Substitutions in a nanobody against an LprI domain protein

The starting design is a 121-residue nanobody that rests its three binding loops, CDR1, CDR2 and CDR3, on a mostly helical surface. Its target is a lysozyme inhibitor LprI N-terminal domain-containing protein from Roseobacteraceae.

Target sequence: MIRAAVTLALILPFAPARAQEAIPTFQTCMDILIDRYEQSLIVNGHLPIDDVVGGLWSSGDVYTCGGGGIVLCDRSGDTIPCQKDLAAEQDAMTARILGDLPDPGTLDEGGEDWPRALYAQTRALAEGTSAGPDCAGTTELMGAWCGANEANARLRIAVLAWQIARYLGAAPSGVESGWVDRPPPVRPRSRPKGP

Starting nanobody: QVQLQESGGGLVQPGGSLRLSCAASGFTFSDSFMSWVRQAPGKGLEVVSDIFSDFGFTYYADSVRGRFTISRDNAKNTLYLQMNSLKPEDTAVYYCAKINWGIPLSGFDYRGPGTQVTVSS

This is the structural model for those sequences.
Amino acid sequence: MIRAAVTLALILPFAPARAQEAIPTFQTCMDILIDRYEQSLIVNGHLPIDDVVGGLWSSGDVYTCGGGGIVLCDRSGDTIPCQKDLAAEQDAMTARILGDLPDPGTLDEGGEDWPRALYAQTRALAEGTSAGPDCAGTTELMGAWCGANEANARLRIAVLAWQIARYLGAAPSGVESGWVDRPPPVRPRSRPKGP
Amino acid sequence: QVQLQESGGGLVQPGGSLRLSCAASGFTFSDSFMSWVRQAPGKGLEVVSDIFSDFGFTYYADSVRGRFTISRDNAKNTLYLQMNSLKPEDTAVYYCAKINWGIPLSGFDYRGPGTQVTVSS
Repeated sequence: MIRAAVTLALILPFAPARAQEAIPTFQTCMDILIDRYEQSLIVNGHLPIDDVVGGLWSSGDVYTCGGGGIVLCDRSGDTIPCQKDLAAEQDAMTARILGDLPDPGTLDEGGEDWPRALYAQTRALAEGTSAGPDCAGTTELMGAWCGANEANARLRIAVLAWQIARYLGAAPSGVESGWVDRPPPVRPRSRPKGP
Repeated sequence: QVQLQESGGGLVQPGGSLRLSCAASGFTFSDSFMSWVRQAPGKGLEVVSDIFSDFGFTYYADSVRGRFTISRDNAKNTLYLQMNSLKPEDTAVYYCAKINWGIPLSGFDYRGPGTQVTVSS
């Protein structure tokens, strides 16, 4: 069904300065994501764990950072090596996260609450090695894409385990462990040119 | 059922401006990466601009950088493309599309029927 078009003349331009003009690198995306989680812990760490950790879970933010990296590779014109590097970058981050996770047995003895049990279960899942779907026997392009996605899946679980441990006060920050940096400071912006 | 419906195309003189809109329904728009793609006569699809769901980050093809601006209004489930300083080379059918990086080359789950933009004196 065709809607009547009302043509009216002027549409104001939006200045690109209101948003970042480029898809962020995977690292920058993760730096921002983890900083948001830390800020959320400062404000909301007294709430039930589902209200704090589950937000990043349901949003798929680590998935989004991996997806942004894949899209950036595809826009670069050099997809295959870019996505192989992205897979390696994600696996390196996973290894750093897992290396600093506390042993579940070092959390309070006799303390029985479901966040501690959730951590133990999530860490065990994160430490279980899985190649994921079989990437072998595909084209080089599909293999690179498959590898980047599988690395992202492993990273998501590692980050979730870290989030729970961080919520419980038992893990160092991602900055302290060296797998993320503080995001760049936000500068005041001049008023956009024209509407 | 996912629906994407573009509007705002038309005939415009070189140097003119247009604003395209894309009404989205049937999926969680605020969680989605969205794209404007175009197809000039006899040519393949070209990605014009992308917008990330969570950060407001954007991508622009070199051919449109500085002239086109992508934006979204998550409350209205609407994607926009502001096109300024239009050139005859911008003549194409413009499609609103949902990016799926879950398939190779960041293909698209869904694409609308498109809206024609013609830049001609």

Numbering is sequential along each chain and follows no antibody scheme. In CDR1, Phe33 lies on the target helix bearing Gly67, Gly68 and Val71. CDR2 brings Phe52, Phe55, Phe57 and Tyr59 to the interface, while its Asp50 forms a salt bridge with target Arg75. In CDR3, Trp101 meets target Tyr63, Gly67 and Ile70, Pro104 and Leu105 cover target Leu141, Met142 and Trp145 between them, and Ser106 hydrogen-bonds to target Asp74.

Every structure, gain, loss and tie here is a computed estimate, not a measurement. Each candidate makes one substitution in the incumbent, the best design so far, and is compared with it.

1. Problem: What is the binding outcome of Tyr59 to Leu in CDR2? Solution: A large predicted reduction. Tyr59 lies against target Arg75, and with leucine the nanobody has no reliable placement. A flat aromatic ring plausibly suits arginine's flat, charged end better than a short, branched hydrocarbon does. The incumbent stays.

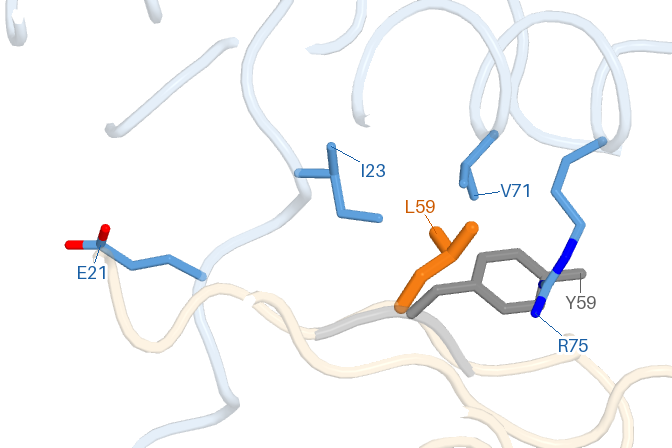
Tyr59 to Leu, with the old side chain in gray, the new one in orange, and target Glu21, Ile23, Val71 and Arg75 in blue. These views use one predicted model apiece and draw its polar contacts as dashes; only those that persist from model to model count as bonds in the text.

2. Problem: What is the net effect of changing Pro104 to Ile in CDR3? Solution: A large net loss in predicted binding. Proline nestles against target Met142 and Trp145, whereas the candidate's position is uncertain. Isoleucine is also hydrophobic, so proline's compact ring or its restraint on the backbone probably matters. Pro104 remains.

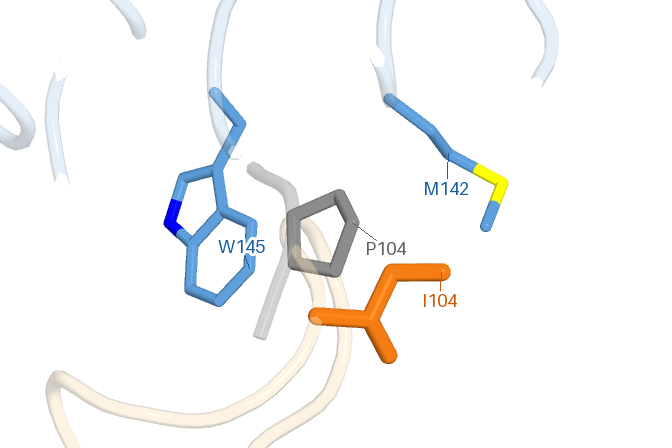
Pro104 to Ile, beside target Met142 and Trp145.

3. Problem: Does Gly102 to Leu in CDR3 improve complementarity with the target? Solution: No, modelled binding is about unchanged. Glycine grazes target Trp145. Leucine, in a shifted pose, only brushes Trp145 and Asn149, so the added bulk seems to find little to grip. The substitution is not kept.

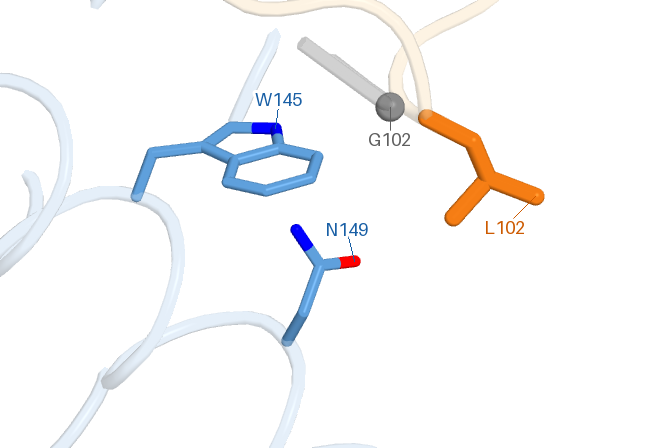
Gly102 to Leu, with target Trp145 and Asn149.

4. Problem: Would swapping the incumbent for the Phe55 to Gln candidate improve our hit? Solution: No, it is a major predicted setback. This CDR2 ring presses on target Cys29, Ile32 and Arg36, and glutamine yields no trustworthy arrangement of the complex. A polar amide is presumably a poor cover for this largely nonpolar patch. Phe55 stays.

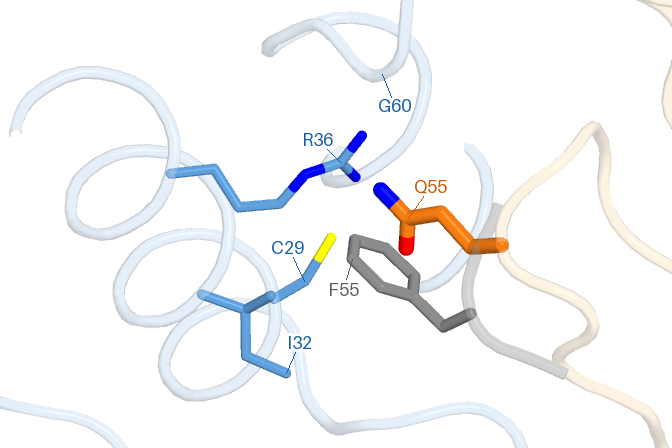
Phe55 to Gln, with target Cys29, Ile32, Arg36 and Gly60.

5. Problem: Is the Phe33 to Tyr candidate worth synthesizing for tighter binding? Solution: No, it is expected to bind far worse. Phe33 in CDR1 covers target Thr64, Gly67, Gly68 and Val71, where the glycines let a ring approach the helix closely. The tyrosine candidate cannot be placed with confidence, perhaps because its hydroxyl lacks room or a partner. The incumbent holds.

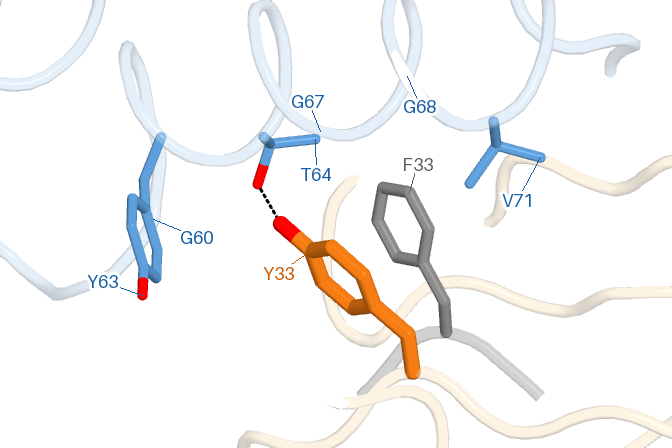
Phe33 to Tyr, with target residues including Thr64, Gly67, Gly68 and Val71.

6. Problem: Can Pro104 to Lys be regarded as beneficial for engaging the target? Solution: No, it is predicted to be strongly detrimental. Proline's fit against target Met142 and Trp145 gives way to an unresolved pose. As with isoleucine, losing the ring may be the cause, and lysine also brings charge to a hydrophobic surface. Proline is retained.

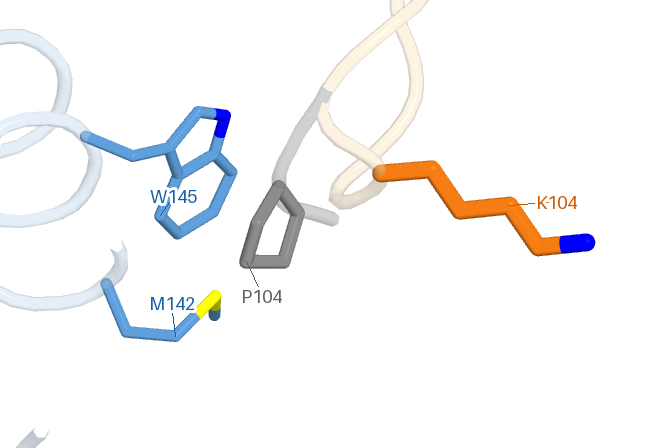
Pro104 to Lys, with target Met142 and Trp145.

7. Problem: What happens to binding with Ser106 to Pro in CDR3? Solution: A steep computed reduction. Serine contacts target Val71 and hydrogen-bonds to target Asp74 through both backbone and side chain. Proline has neither a hydroxyl nor a backbone NH, which likely explains why the candidate has no dependable pose. Ser106 stays.

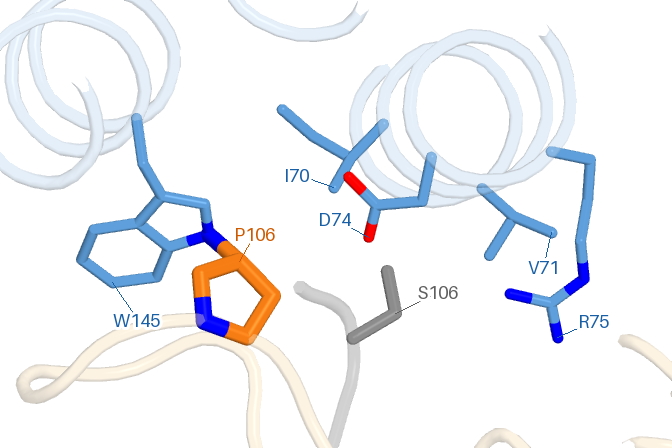
Ser106 to Pro, with target Ile70, Val71, Asp74, Arg75 and Trp145.

8. Problem: What is the net effect of Phe33 to His? Solution: A net loss in predicted binding. Histidine keeps no stable hold on the helix that phenylalanine covers, and the nanobody shifts. Its Phe57 and Thr58 pick up target Ile23 and Gln20, but Trp101 leaves target Ile70, and Ser106 loses target Val71 and its backbone bond to Asp74. A smaller, more polar ring seems unable to seat the binder as well, and the incumbent stands.

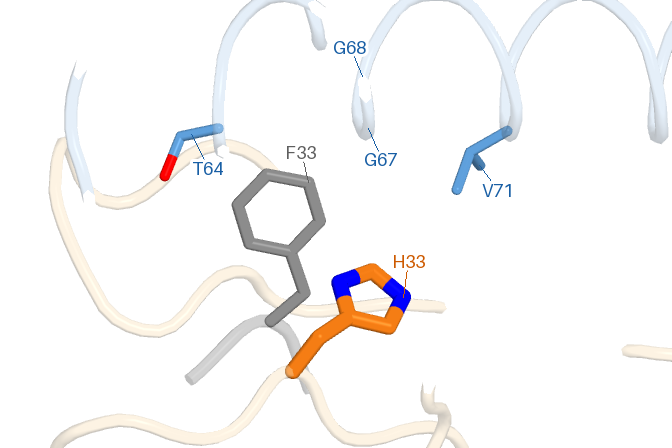
Phe33 to His, with target Thr64, Gly67, Gly68 and Val71.

9. Problem: Does Phe33 to Ala improve the fit at the interface? Solution: No, modelled binding worsens. Alanine makes no lasting contact with the helix, and binder Ser106 loses target Val71. Binder Phe52 and Phe57 gain target Gly67 and Ile23, and Trp101 gains a hydrogen bond to target Tyr63, but these apparently cannot replace the ring. Phe33 stays.

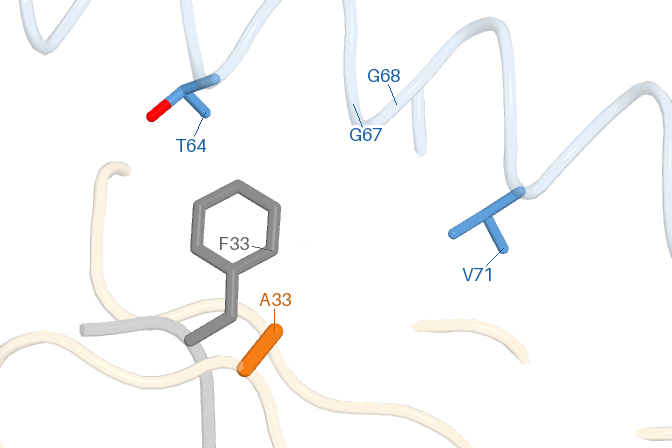
Phe33 to Ala, with target Thr64, Gly67, Gly68 and Val71.

10. Problem: Would trading the incumbent for the Leu105 to Gly candidate improve our hit? Solution: Yes, it is a predicted improvement. This CDR3 leucine rests on target Leu141, whereas glycine only skims target Asp74. Elsewhere, binder Tyr59 gains target Leu72. The local contacts do not explain the gain, though glycine may let the loop settle more comfortably. This candidate becomes the incumbent.

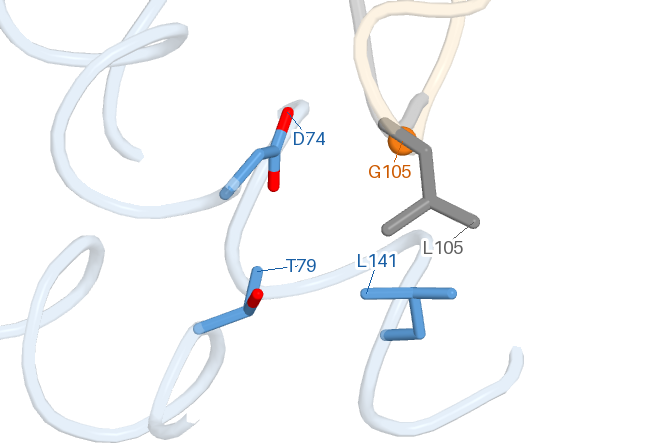
Leu105 to Gly, with target Asp74, Thr79 and Leu141.

11. Problem: Is the Phe33 to Asp candidate worth making if the goal is tighter binding? Solution: No, it is expected to bind far worse. Aspartate does not maintain the ring's contacts with the helix, and the pose moves. Binder Phe55 loses target Cys29 and Leu33, while Phe52 trades target Leu72 for Ile23 and Gly67. A charge is probably costly to bury on this surface. The incumbent is unchanged.

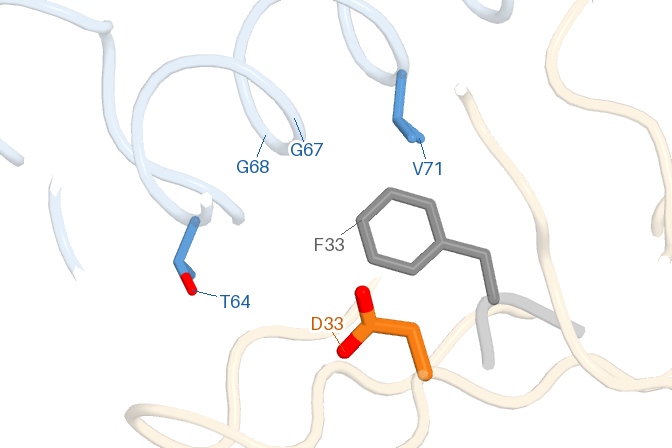
Phe33 to Asp, with target Thr64, Gly67, Gly68 and Val71.

12. Problem: Can Ser53 to Gly in CDR2 be counted as beneficial? Solution: Yes, it benefits predicted binding. Serine and glycine both touch target Thr64 only lightly, so the effect seems to lie with their neighbours. Binder Asp54 gains a salt bridge to target Arg36, and Phe57 gains target Thr25 and Cys65, although Phe55 loses target Leu33. Glycine's backbone freedom may permit this adjustment. The new incumbent carries Gly53 and Gly105.

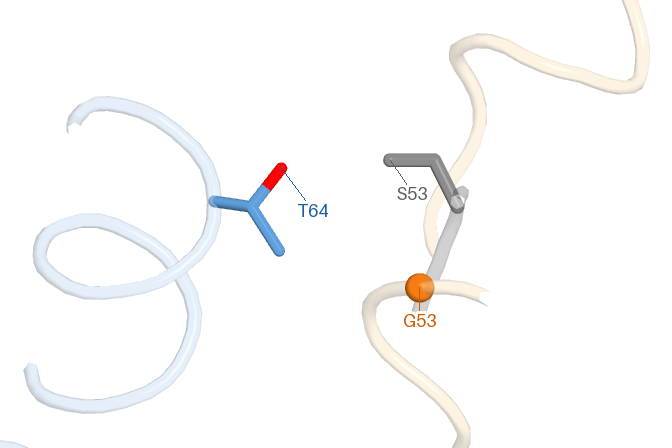
Ser53 to Gly, with target Thr64.

13. Problem: What is the binding outcome of Gly105 to Asp? Solution: A large predicted reduction. Glycine sits at the edge of target Asp74, whereas aspartate finds no consistent partner, possibly because the like charges repel. The nanobody shifts, and despite new contacts through Tyr59 and Trp101, its Phe52 loses target Leu72 and its Phe57 loses target Thr25 and Cys65. Gly105 stays.

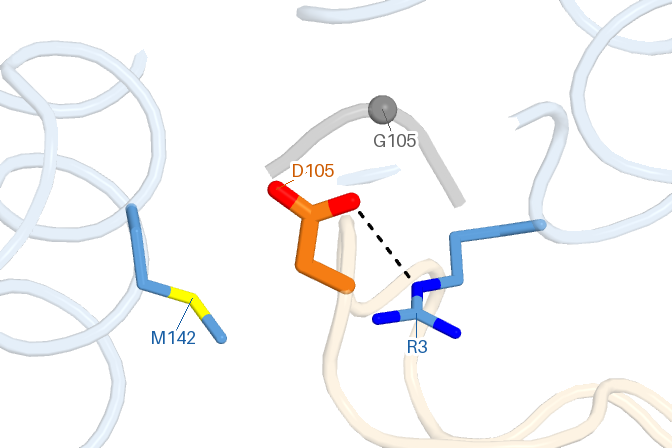
Gly105 to Asp, with the old binder laid onto the new pose and target Arg3 and Met142 drawn.

14. Problem: What is the net effect of altering the incumbent by Pro104 to Met? Solution: A net loss in computed binding. Proline now contacts target Leu141, Met142 and Trp145, while methionine keeps only Met142. In the shifted pose, binder Ile103 gains target Cys146 and Asn149, but Phe52 and Phe57 give up contacts. Again, an open chain seems a poor substitute for the rigid ring, and proline stays.

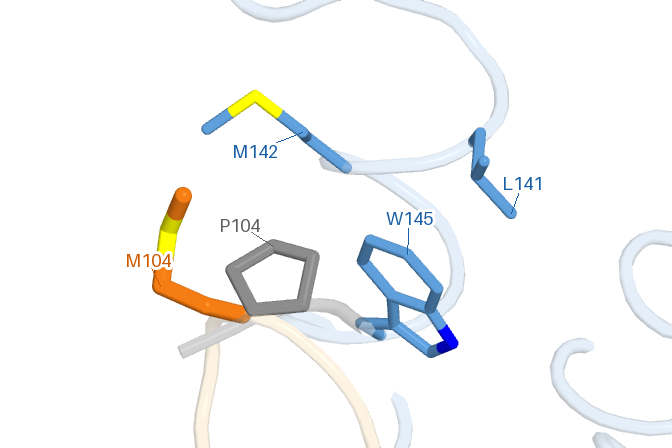
Pro104 to Met, with target Leu141, Met142 and Trp145.

15. Problem: Does Trp101 to Met in CDR3 improve complementarity? Solution: Yes, predicted binding improves. In the incumbent, tryptophan lies against target Gly67, Ile70 and Val71, with a backbone hydrogen bond to target Trp145. Methionine lacks that bond but keeps the packing and adds target Tyr63. Binder Phe33 trades target Val71 for Tyr63, and Ser106 gains a backbone bond to target Arg75. A slimmer, flexible side chain may follow the helix more closely. Met101 is carried forward.

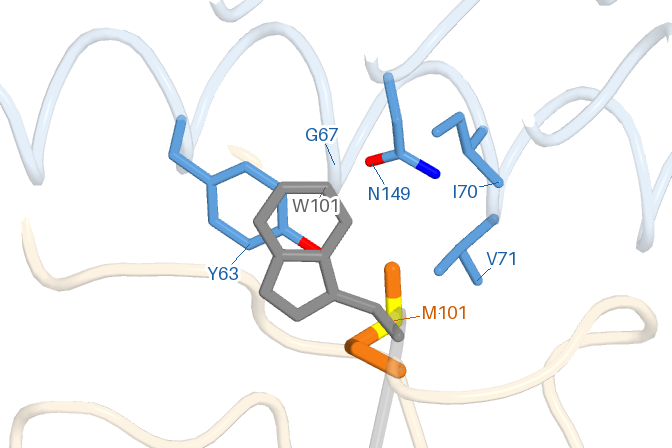
Trp101 to Met, with target Tyr63, Gly67, Ile70, Val71 and Asn149.

The best design of the series combines Ser53 to Gly, Trp101 to Met and Leu105 to Gly. It is predicted to bind far better than the start, and its interface is modelled with confidence.

Final nanobody: QVQLQESGGGLVQPGGSLRLSCAASGFTFSDSFMSWVRQAPGKGLEVVSDIFGDFGFTYYADSVRGRFTISRDNAKNTLYLQMNSLKPEDTAVYYCAKINMGIPGSGFDYRGPGTQVTVSS

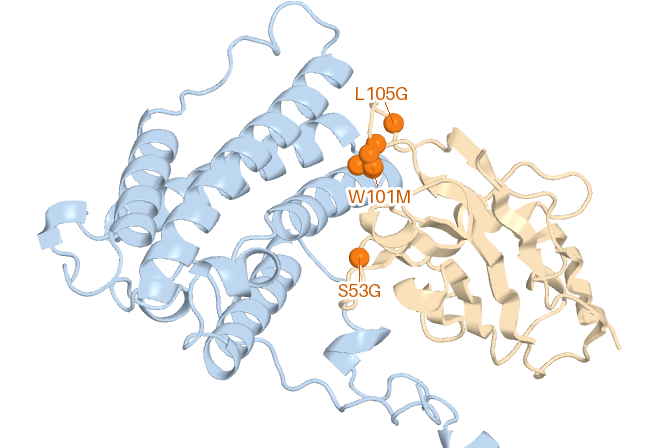
The final complex, with the target in pale blue, the binder in pale orange, and the side chains that differ from the start as orange spheres.

What does this target want from a binder? The predictions favor close hydrophobic cover along its helix from Tyr63 to Leu72. Binder position 33 prefers phenylalanine to tyrosine, histidine, alanine or aspartate, and position 101 prefers methionine to tryptophan. They also favor Phe55 against target Cys29 and Ile32, Tyr59 against target Arg75, and Pro104 against target Leu141, Met142 and Trp145. Binder Phe52 and Phe57 add broad aromatic contact, though no candidate tests them.

The modelled polar anchors are binder Ser106 with target Asp74, and salt bridges from binder Asp50 and Asp54 to target Arg75 and Arg36, respectively. Glycine is favored at binder positions 53 and 105, perhaps because it helps other residues settle. The predictions argue against charge at binder positions 33, 104 and 105, against losing the rings at 33, 55, 59 and 104, and against proline at 106.